One leucine, near the end of a helix, offers our binder two kinds of grip: a greasy side chain to lean against and a backbone available for hydrogen bonding. It belongs to our target, a P27 family phage terminase small subunit from Burkholderiales.

Here is the target sequence: MKKSDPRPPAHLSAAAKKLWAKLLDDYALDDAAGQLLLQSACEAYDRLQEARRVLDKEGAVVKDRWGQAKPHPAAGIERDARSQMHSALRLMKLAPGDLGGD

And here is the starting binder, a nanobody: QVQLQESGGGLVQAGGSLRLSCAASGRTSSINNMAWFRQTPGKEREFVAAINRDGEYTLYADSVKGRLTISRGNAKNTVSLQMNVLKPDDTAVYYCAAMVLRRKRFHSYWGQGTQVTVSS

In silico complex, binder last:
Amino acid sequence: MKKSDPRPPAHLSAAAKKLWAKLLDDYALDDAAGQLLLQSACEAYDRLQEARRVLDKEGAVVKDRWGQAKPHPAAGIERDARSQMHSALRLMKLAPGDLGGD
Amino acid sequence: QVQLQESGGGLVQAGGSLRLSCAASGRTSSINNMAWFRQTPGKEREFVAAINRDGEYTLYADSVKGRLTISRGNAKNTVSLQMNVLKPDDTAVYYCAAMVLRRKRFHSYWGQGTQVTVSS
Repeated sequence: MKKSDPRPPAHLSAAAKKLWAKLLDDYALDDAAGQLLLQSACEAYDRLQEARRVLDKEGAVVKDRWGQAKPHPAAGIERDARSQMHSALRLMKLAPGDLGGD
Repeated sequence: QVQLQESGGGLVQAGGSLRLSCAASGRTSSINNMAWFRQTPGKEREFVAAINRDGEYTLYADSVKGRLTISRGNAKNTVSLQMNVLKPDDTAVYYCAAMVLRRKRFHSYWGQGTQVTVSS
């Protein structure tokens, strides 16, 4: 519907493109710096979703060559991506001028 | 309005270090986030790092994580980028940006850019 809205970067997943559209509306991001920050958030979202898919398929715990349980390598990737996404969202929401209304 | 002045760019050999600085002037009390971006000719500008007003949240591009560090000055109107273990791929014009939220809209101010060149 809004043809003037900036298009999501082509390399984002379909799910990340949906997130792009939602956040663009929620934060009214119409300048280049804001949109590049939004792109970074969406890229972290894609890494998060990929790590979650791996963990869903393979489990959060794997066995080493001695049969001992250890965390799946993707668990660290999930944690890092979630943290990066959270920081990006906080950067987009915590502006002093957000209270410029009544 | 906000004006930005970058400094610290230059020529450095691979493996070396540079420290970029950016000073904001004008209505600096309204600045929330400060950030660095970079651009090589023929490519789109890309995100490098961002930091919020109080330094509580930082964000880095994957390609620079662990090598570059963003920090914000005590007065909140300056930002620095410490660049370590530089690679030829880090060659670009580096732009400082200050992000202001006005009436629920982000408005960004940009510096003129400073050239960083990393030779092999």

We number residues sequentially along each chain, not by an antibody scheme. The structures and binding effects are all computed estimates, and would need experiments to confirm them.

That leucine is Leu91, and the binder meets it with Asn33 from CDR1 and Leu59 from CDR2. The binder's framework residues Phe37, Phe47 and Trp110 lie along another target helix, while CDR3 reaches a loop carrying the target's Asp30 and Asp31. Each trial makes one swap in the best design so far, which we call the parent.

We begin in CDR3. Were the binder to change phenylalanine 106 to tyrosine, we would expect essentially no change in binding. The ring keeps its contacts with the target's Leu29 and Met92, adds Gly34, and hydrogen bonds to the backbone of Leu91. A hydroxyl must give up water to make such a bond, which may cancel the benefit. We keep phenylalanine.

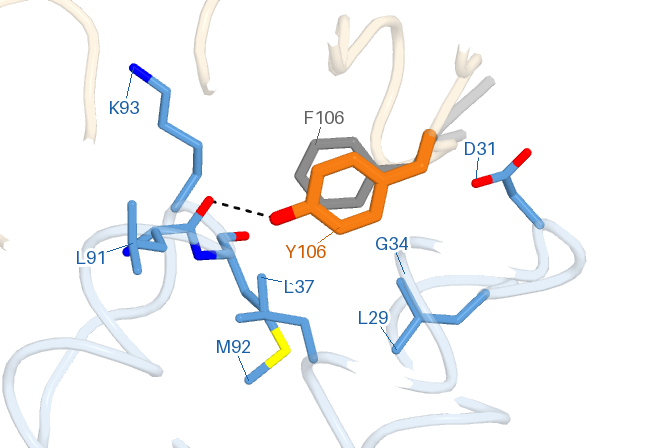
Phenylalanine 106 to tyrosine near the target's Leu29, Gly34, Leu91 and Met92, with the old side chain gray, the new one orange and target residues blue. Here and below, any dashes link polar atoms that lie close in one sampled model; the text counts only contacts that most of the models share.

Next door, swapping arginine 105 to histidine appears inconsequential for predicted binding. The arginine forms a salt bridge with the target's Asp30, and histidine replaces that with a hydrogen bond. A full positive charge seems unnecessary here, and the parent stays as it is.

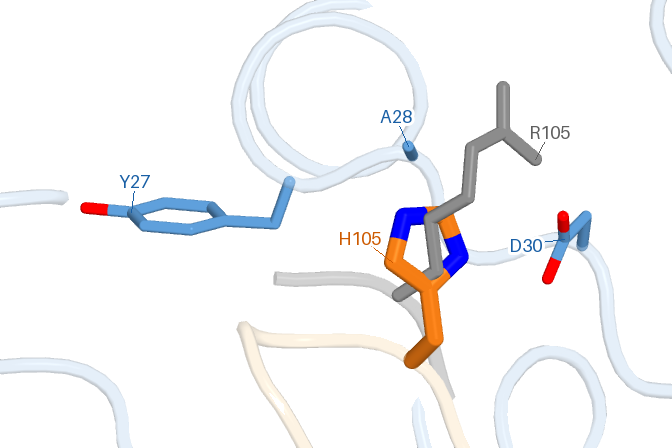
Arginine 105 to histidine beside the target's Tyr27, Ala28 and Asp30.

In CDR2, the isoleucine 51 to methionine variant comes out level in predicted affinity. Either side chain only grazes the target's Leu91, so the more flexible methionine presumably has little to work with. Small new contacts from the binder's Tyr57 and Leu59 bring no advantage, and isoleucine remains.

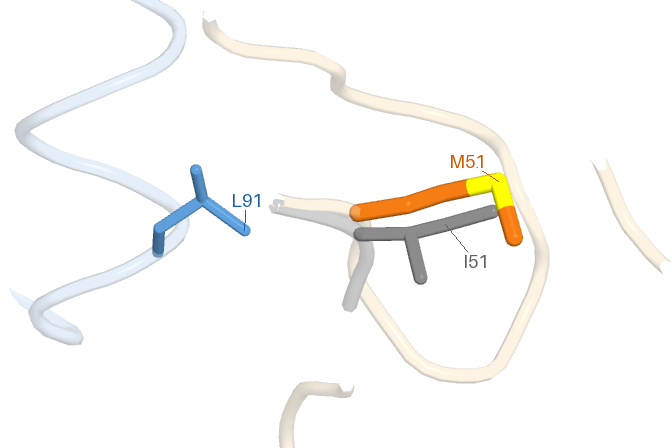
Isoleucine 51 to methionine near the target's Leu91.

If we change arginine 105 to phenylalanine, modelled binding stays about the same. Now the salt bridge to the target's Asp30 is gone with no polar replacement, and the ring merely brushes Tyr27 and Ala28. The binder's Phe106 picks up the target's Asp31 and Gly34, which could compensate, or the bridge may simply be worth little. We leave arginine in place.

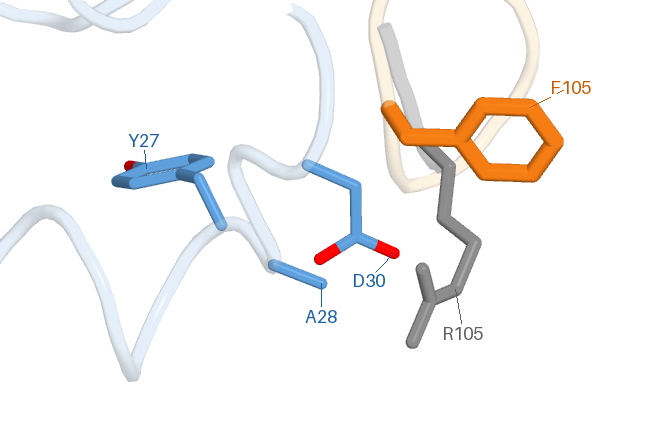
Arginine 105 to phenylalanine with the target's Tyr27, Ala28 and Asp30.

Moving to CDR1, asparagine 32 to isoleucine looks neutral for predicted binding. The asparagine sits at the fringe of the target's Leu94 and Ala95, whereas isoleucine rests against Lys93. It can touch the lysine's hydrocarbon stem but offers nothing to its charged tip, and that contact seems insufficient. We pass on this swap.

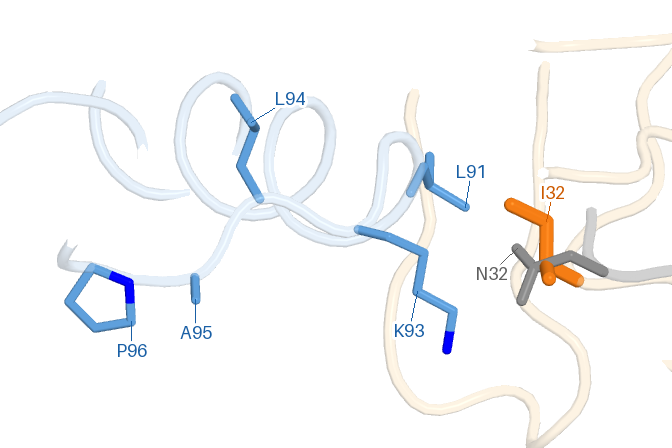
Asparagine 32 to isoleucine near the target's Lys93, Leu94 and Ala95.

For leucine 59 to isoleucine, in CDR2, the prediction is parity with the parent. Leucine lies against the target's Gln84, Ala88 and Leu91. Isoleucine holds Gln84 and Ala88, and exchanges Leu91 for Leu37 and Ser87. Moving the branch point of an equally sized side chain seems only to redistribute the packing, so leucine stays.

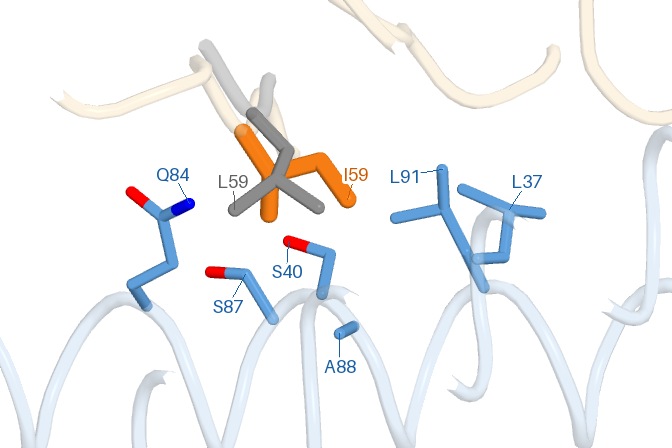
Leucine 59 to isoleucine among the target's Leu37, Gln84, Ser87, Ala88 and Leu91.

Were the binder to change serine 108 to tyrosine, in CDR3, the expected result would be a loss of binding. Serine's small hydroxyl hydrogen bonds to the target's Asp31. With tyrosine, the complex cannot be modelled reliably, so we have no new contacts to read. Perhaps the ring is too large for a spot so close to the target. We keep serine.

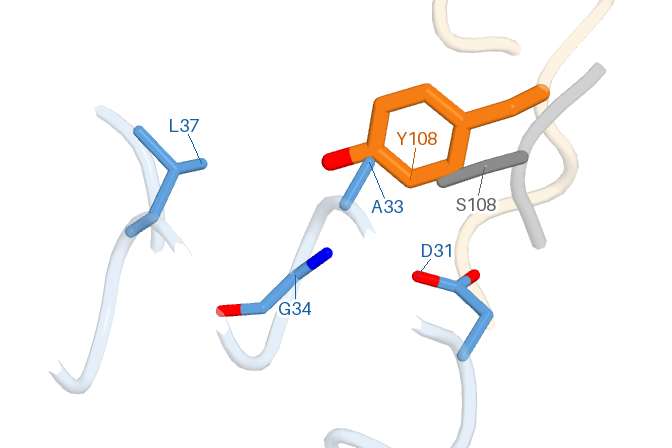
Serine 108 to tyrosine by the target's Asp31, Ala33 and Gly34.

Back in CDR2, tyrosine 57 to glutamine appears to matter little for predicted binding. Tyrosine lies over the target's Ser87 and Arg90 and hydrogen bonds to the arginine, while glutamine retains only the packing against Arg90. Elsewhere, the binder's Lys65 gains a hydrogen bond to the target's Gln84. The ring looks dispensable, but with nothing gained overall, the parent stands.

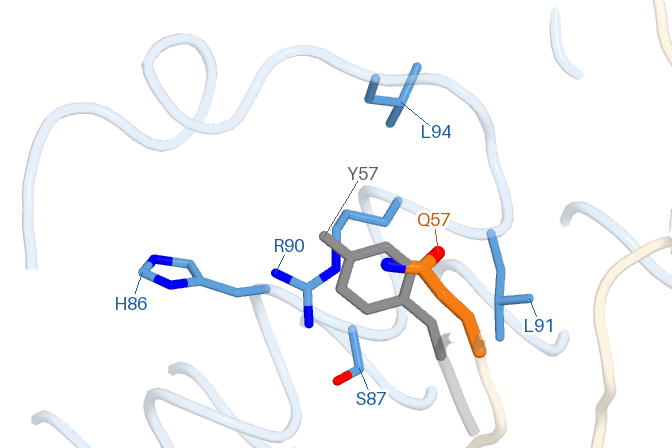
Tyrosine 57 to glutamine alongside the target's Ser87 and Arg90.

The serine 108 to lysine variant shows a large loss in predicted affinity. You might expect a lysine to pair well with the target's Asp31, serine's hydrogen-bond partner, yet no trustworthy binding geometry emerges. A complementary charge is probably no use if the long chain carrying it cannot fit. We discard the swap.

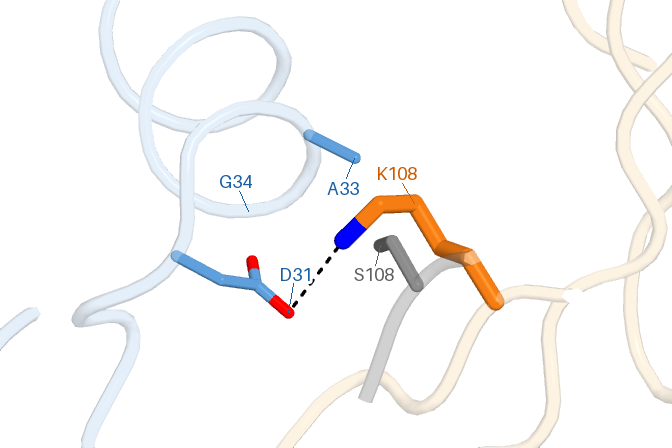
Serine 108 to lysine near the target's Asp31, Ala33 and Gly34.

Should we change arginine 105 to asparagine, the computed binding would hardly move. The short amide gives up the salt bridge and only skims the target's Tyr27, Ala28 and Asp30. With such different side chains performing alike, we can infer that this position contributes little, perhaps because water competes for the charges. Arginine stays.

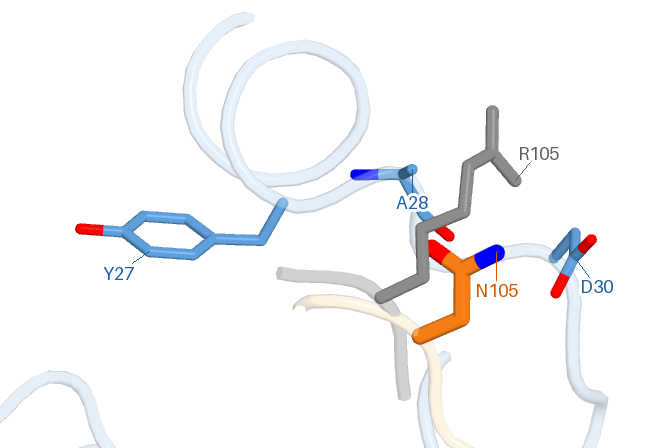
Arginine 105 to asparagine next to the target's Tyr27, Ala28 and Asp30.

In CDR2, alanine 50 to tyrosine appears severely detrimental to predicted binding. Alanine makes only glancing contact with the target's Leu91, which might suggest a gap to fill. But the tyrosine variant has no dependable docked structure. The likely reading is that there is room for a methyl group and not for a ring, so we retain alanine.

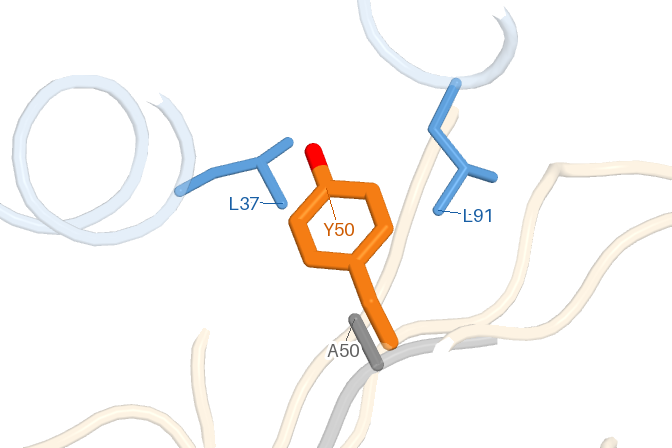
Alanine 50 to tyrosine near the target's Leu37 and Leu91.

With leucine 59 to phenylalanine, the prediction is a gain in affinity. The ring preserves leucine's contacts with the target's Gln84, Ala88 and Leu91, and also reaches Leu37, Ser40 and Ala41, so it spans two helices. Nearby, the binder's Phe47 gains the target's Leu36, while the binder's Met99 lets go of Leu37. A broad nonpolar ring seems to fill this groove better than either leucine or isoleucine. This design becomes the parent.

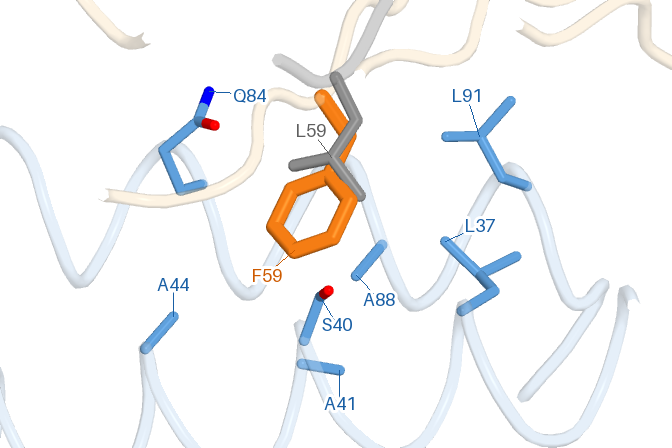
Leucine 59 to phenylalanine among the target's Leu37, Ser40, Ala41, Gln84, Ala88 and Leu91.

Were this parent to change serine 108 to histidine, we would expect a steep loss of binding. Histidine could in principle hydrogen bond to the target's Asp31 as serine does, but the model finds no convincing way to seat the binder. As with tyrosine and lysine, bulk is the plausible culprit, and serine is retained.

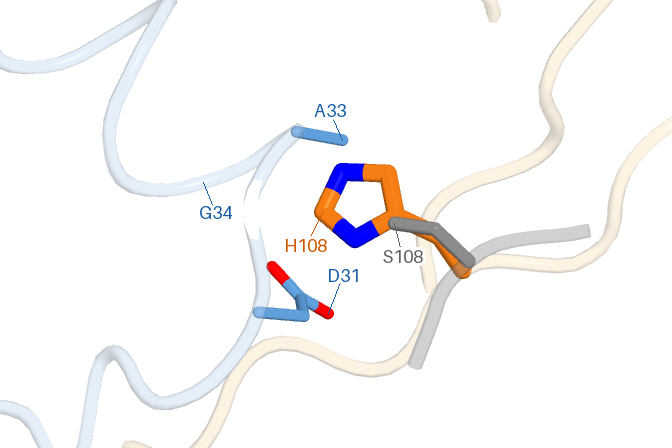
Serine 108 to histidine beside the target's Asp31, Ala33 and Gly34.

At the same position, serine 108 to threonine appears to leave predicted binding unchanged. Threonine preserves the hydrogen bond to the target's Asp31, adds one involving the backbone, and touches Ala33. This supports the idea that the position wants a small hydroxyl side chain. An extra methyl is tolerated without clear benefit, so we continue with serine.

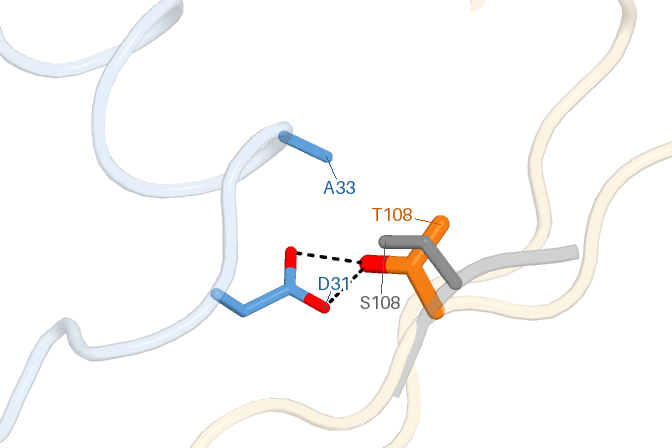
Serine 108 to threonine with the target's Asp31 and Ala33.

The phenylalanine 59 to tyrosine variant drops sharply in predicted affinity. Phenylalanine nestles between the target's helices, from Leu37 and Ala41 across to Ala88 and Leu91. Add just a hydroxyl, and the placement of the binder becomes uncertain. That group may collide with the groove or be buried without a partner, though we cannot tell which. Phenylalanine remains.

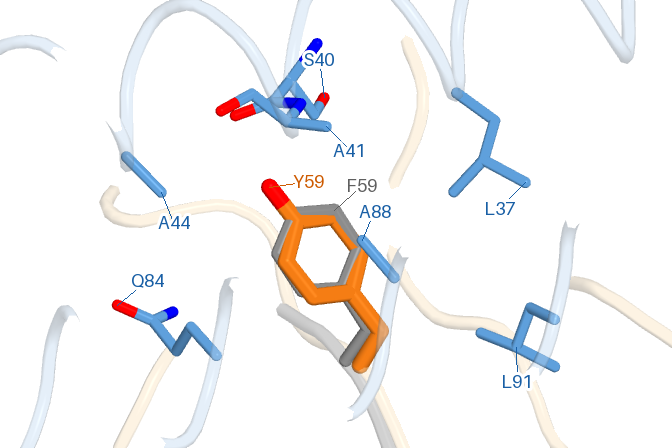
Phenylalanine 59 to tyrosine amid the target's Leu37, Ser40, Ala41, Ala44, Ala88 and Leu91.

If we change asparagine 33 to serine, in CDR1, binding is predicted to weaken. Asparagine both leans on the target's Leu91 and hydrogen bonds to its backbone, whereas the shorter serine scarcely reaches it. The binder's Asn32 takes over the backbone bond, but its Tyr57 loses the target's Ser87. Apparently the neighbour cannot replace a side chain that packs and bonds at once. We keep Asn33.

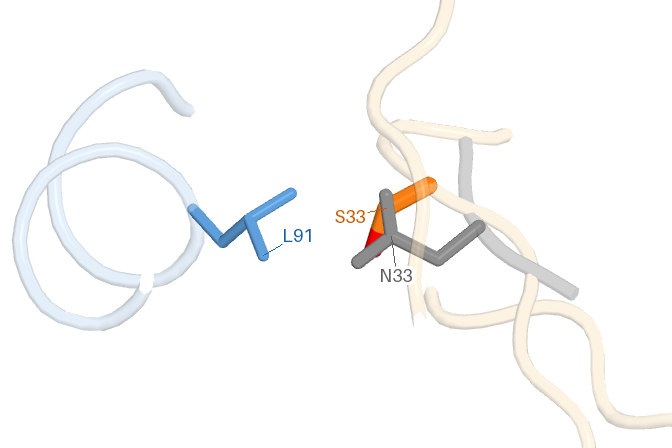
Asparagine 33 to serine against the target's Leu91.

One residue earlier, asparagine 32 to aspartate appears beneficial to predicted binding. In this parent, asparagine has only slight contact with the target's Lys93. Aspartate, nearly the same shape, settles against it and forms a salt bridge. Since isoleucine reached that lysine without benefit in the earlier parent, charge is the likely explanation. The binder's Leu101 also gains the target's Tyr27, and its Ser108 adds a backbone hydrogen bond with Asp31. We carry Asp32 forward with Phe59.

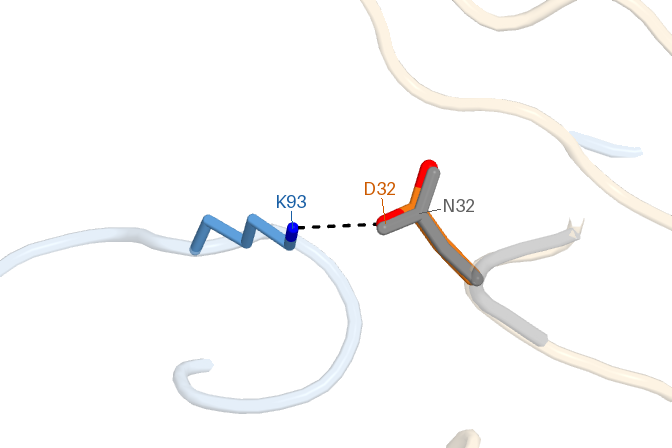
Asparagine 32 to aspartate beside the target's Lys93.

We now revisit phenylalanine 106 to tyrosine, and on this parent the variant loses predicted affinity. Both rings contact the target's Leu29, Asp31, Gly34 and Met92, and tyrosine adds hydrogen bonds to the backbone of Leu91 and Met92. However, the contacts that the binder's Leu101 and Ser108 just gained disappear. The hydroxyl may be making its bonds at the expense of the rest of CDR3. A swap that is neutral in one parent can be costly in another, and we keep phenylalanine.

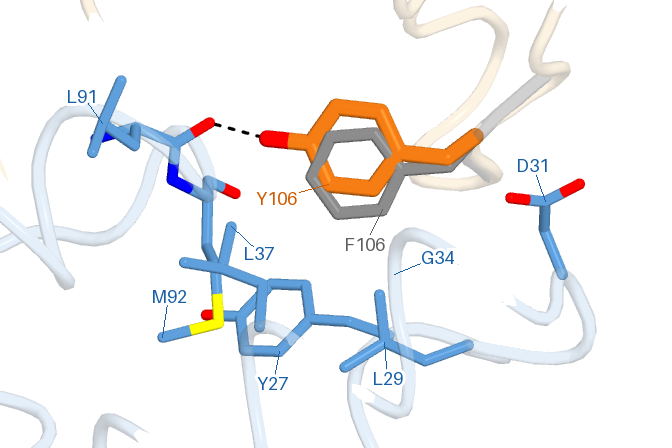
Phenylalanine 106 to tyrosine among the target's Tyr27, Leu29, Asp31, Gly34, Leu91 and Met92.

Were the binder to change leucine 101 to isoleucine, also in CDR3, the modelled result would be an improvement in binding. Leucine touches the target's Tyr27 and Lys93, while isoleucine keeps Lys93 and trades Tyr27 for Met92. The methionine may be a snugger nonpolar partner. Yet the binder's Arg102 also comes close to the target's Lys93, an unfavourable pairing of like charges, so the contacts do not fully explain the gain. We adopt the swap.

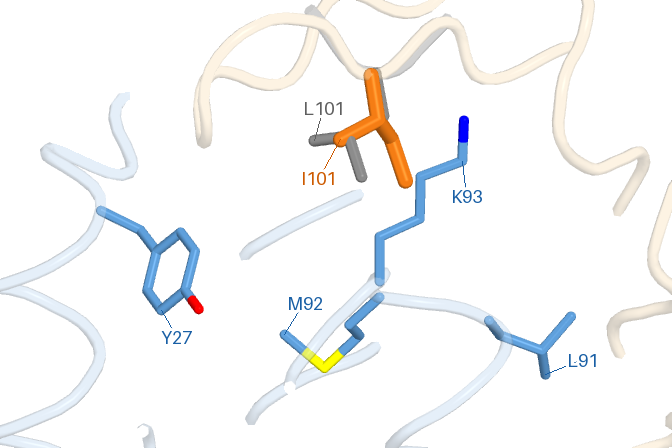
Leucine 101 to isoleucine near the target's Tyr27, Met92 and Lys93.

That gives us the best design of the run, carrying asparagine 32 to aspartate, leucine 59 to phenylalanine and leucine 101 to isoleucine. It is predicted to bind far better than the starting nanobody, and its interface is modelled with confidence.

Here is its sequence: QVQLQESGGGLVQAGGSLRLSCAASGRTSSIDNMAWFRQTPGKEREFVAAINRDGEYTFYADSVKGRLTISRGNAKNTVSLQMNVLKPDDTAVYYCAAMVIRRKRFHSYWGQGTQVTVSS

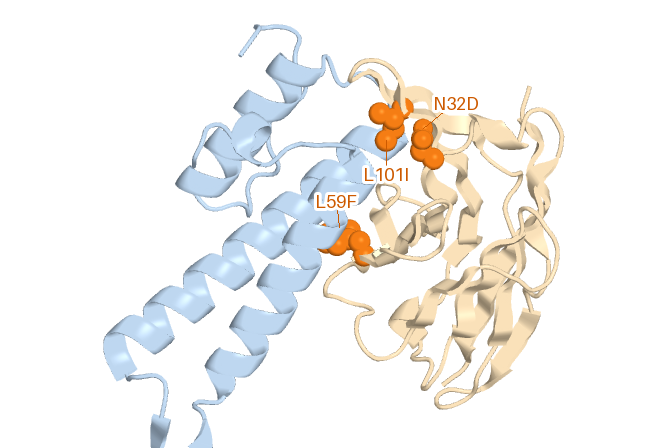
The whole final complex, with the target pale blue, the binder pale orange and the side chains that differ from the start shown as orange spheres.

So what does this target want from a binder? The predictions favor a nonpolar centre, with phenylalanine at binder position 59 bridging the target's Leu37 and Leu91 helices. Around the target's Leu91, Met92 and Lys93, they favor asparagine at binder position 33 for packing and a backbone hydrogen bond, aspartate at 32 for a salt bridge, and isoleucine at 101 and phenylalanine at 106 for nonpolar contact. Facing the target's Asp31, binder position 108 does best with serine or threonine.

The binder's framework Phe37, Phe47 and Trp110 cover the target helix from Ala33 to Ser40, and its Asp62 pairs with the target's Arg47, though no trial tests these. Binder positions 51, 57 and 105 tolerate the swaps tried. What the predictions advise against is bulk at binder positions 50 and 108, shortening Asn33 to serine, and adding a hydroxyl to the ring at 59 or, in the improved binder, at 106.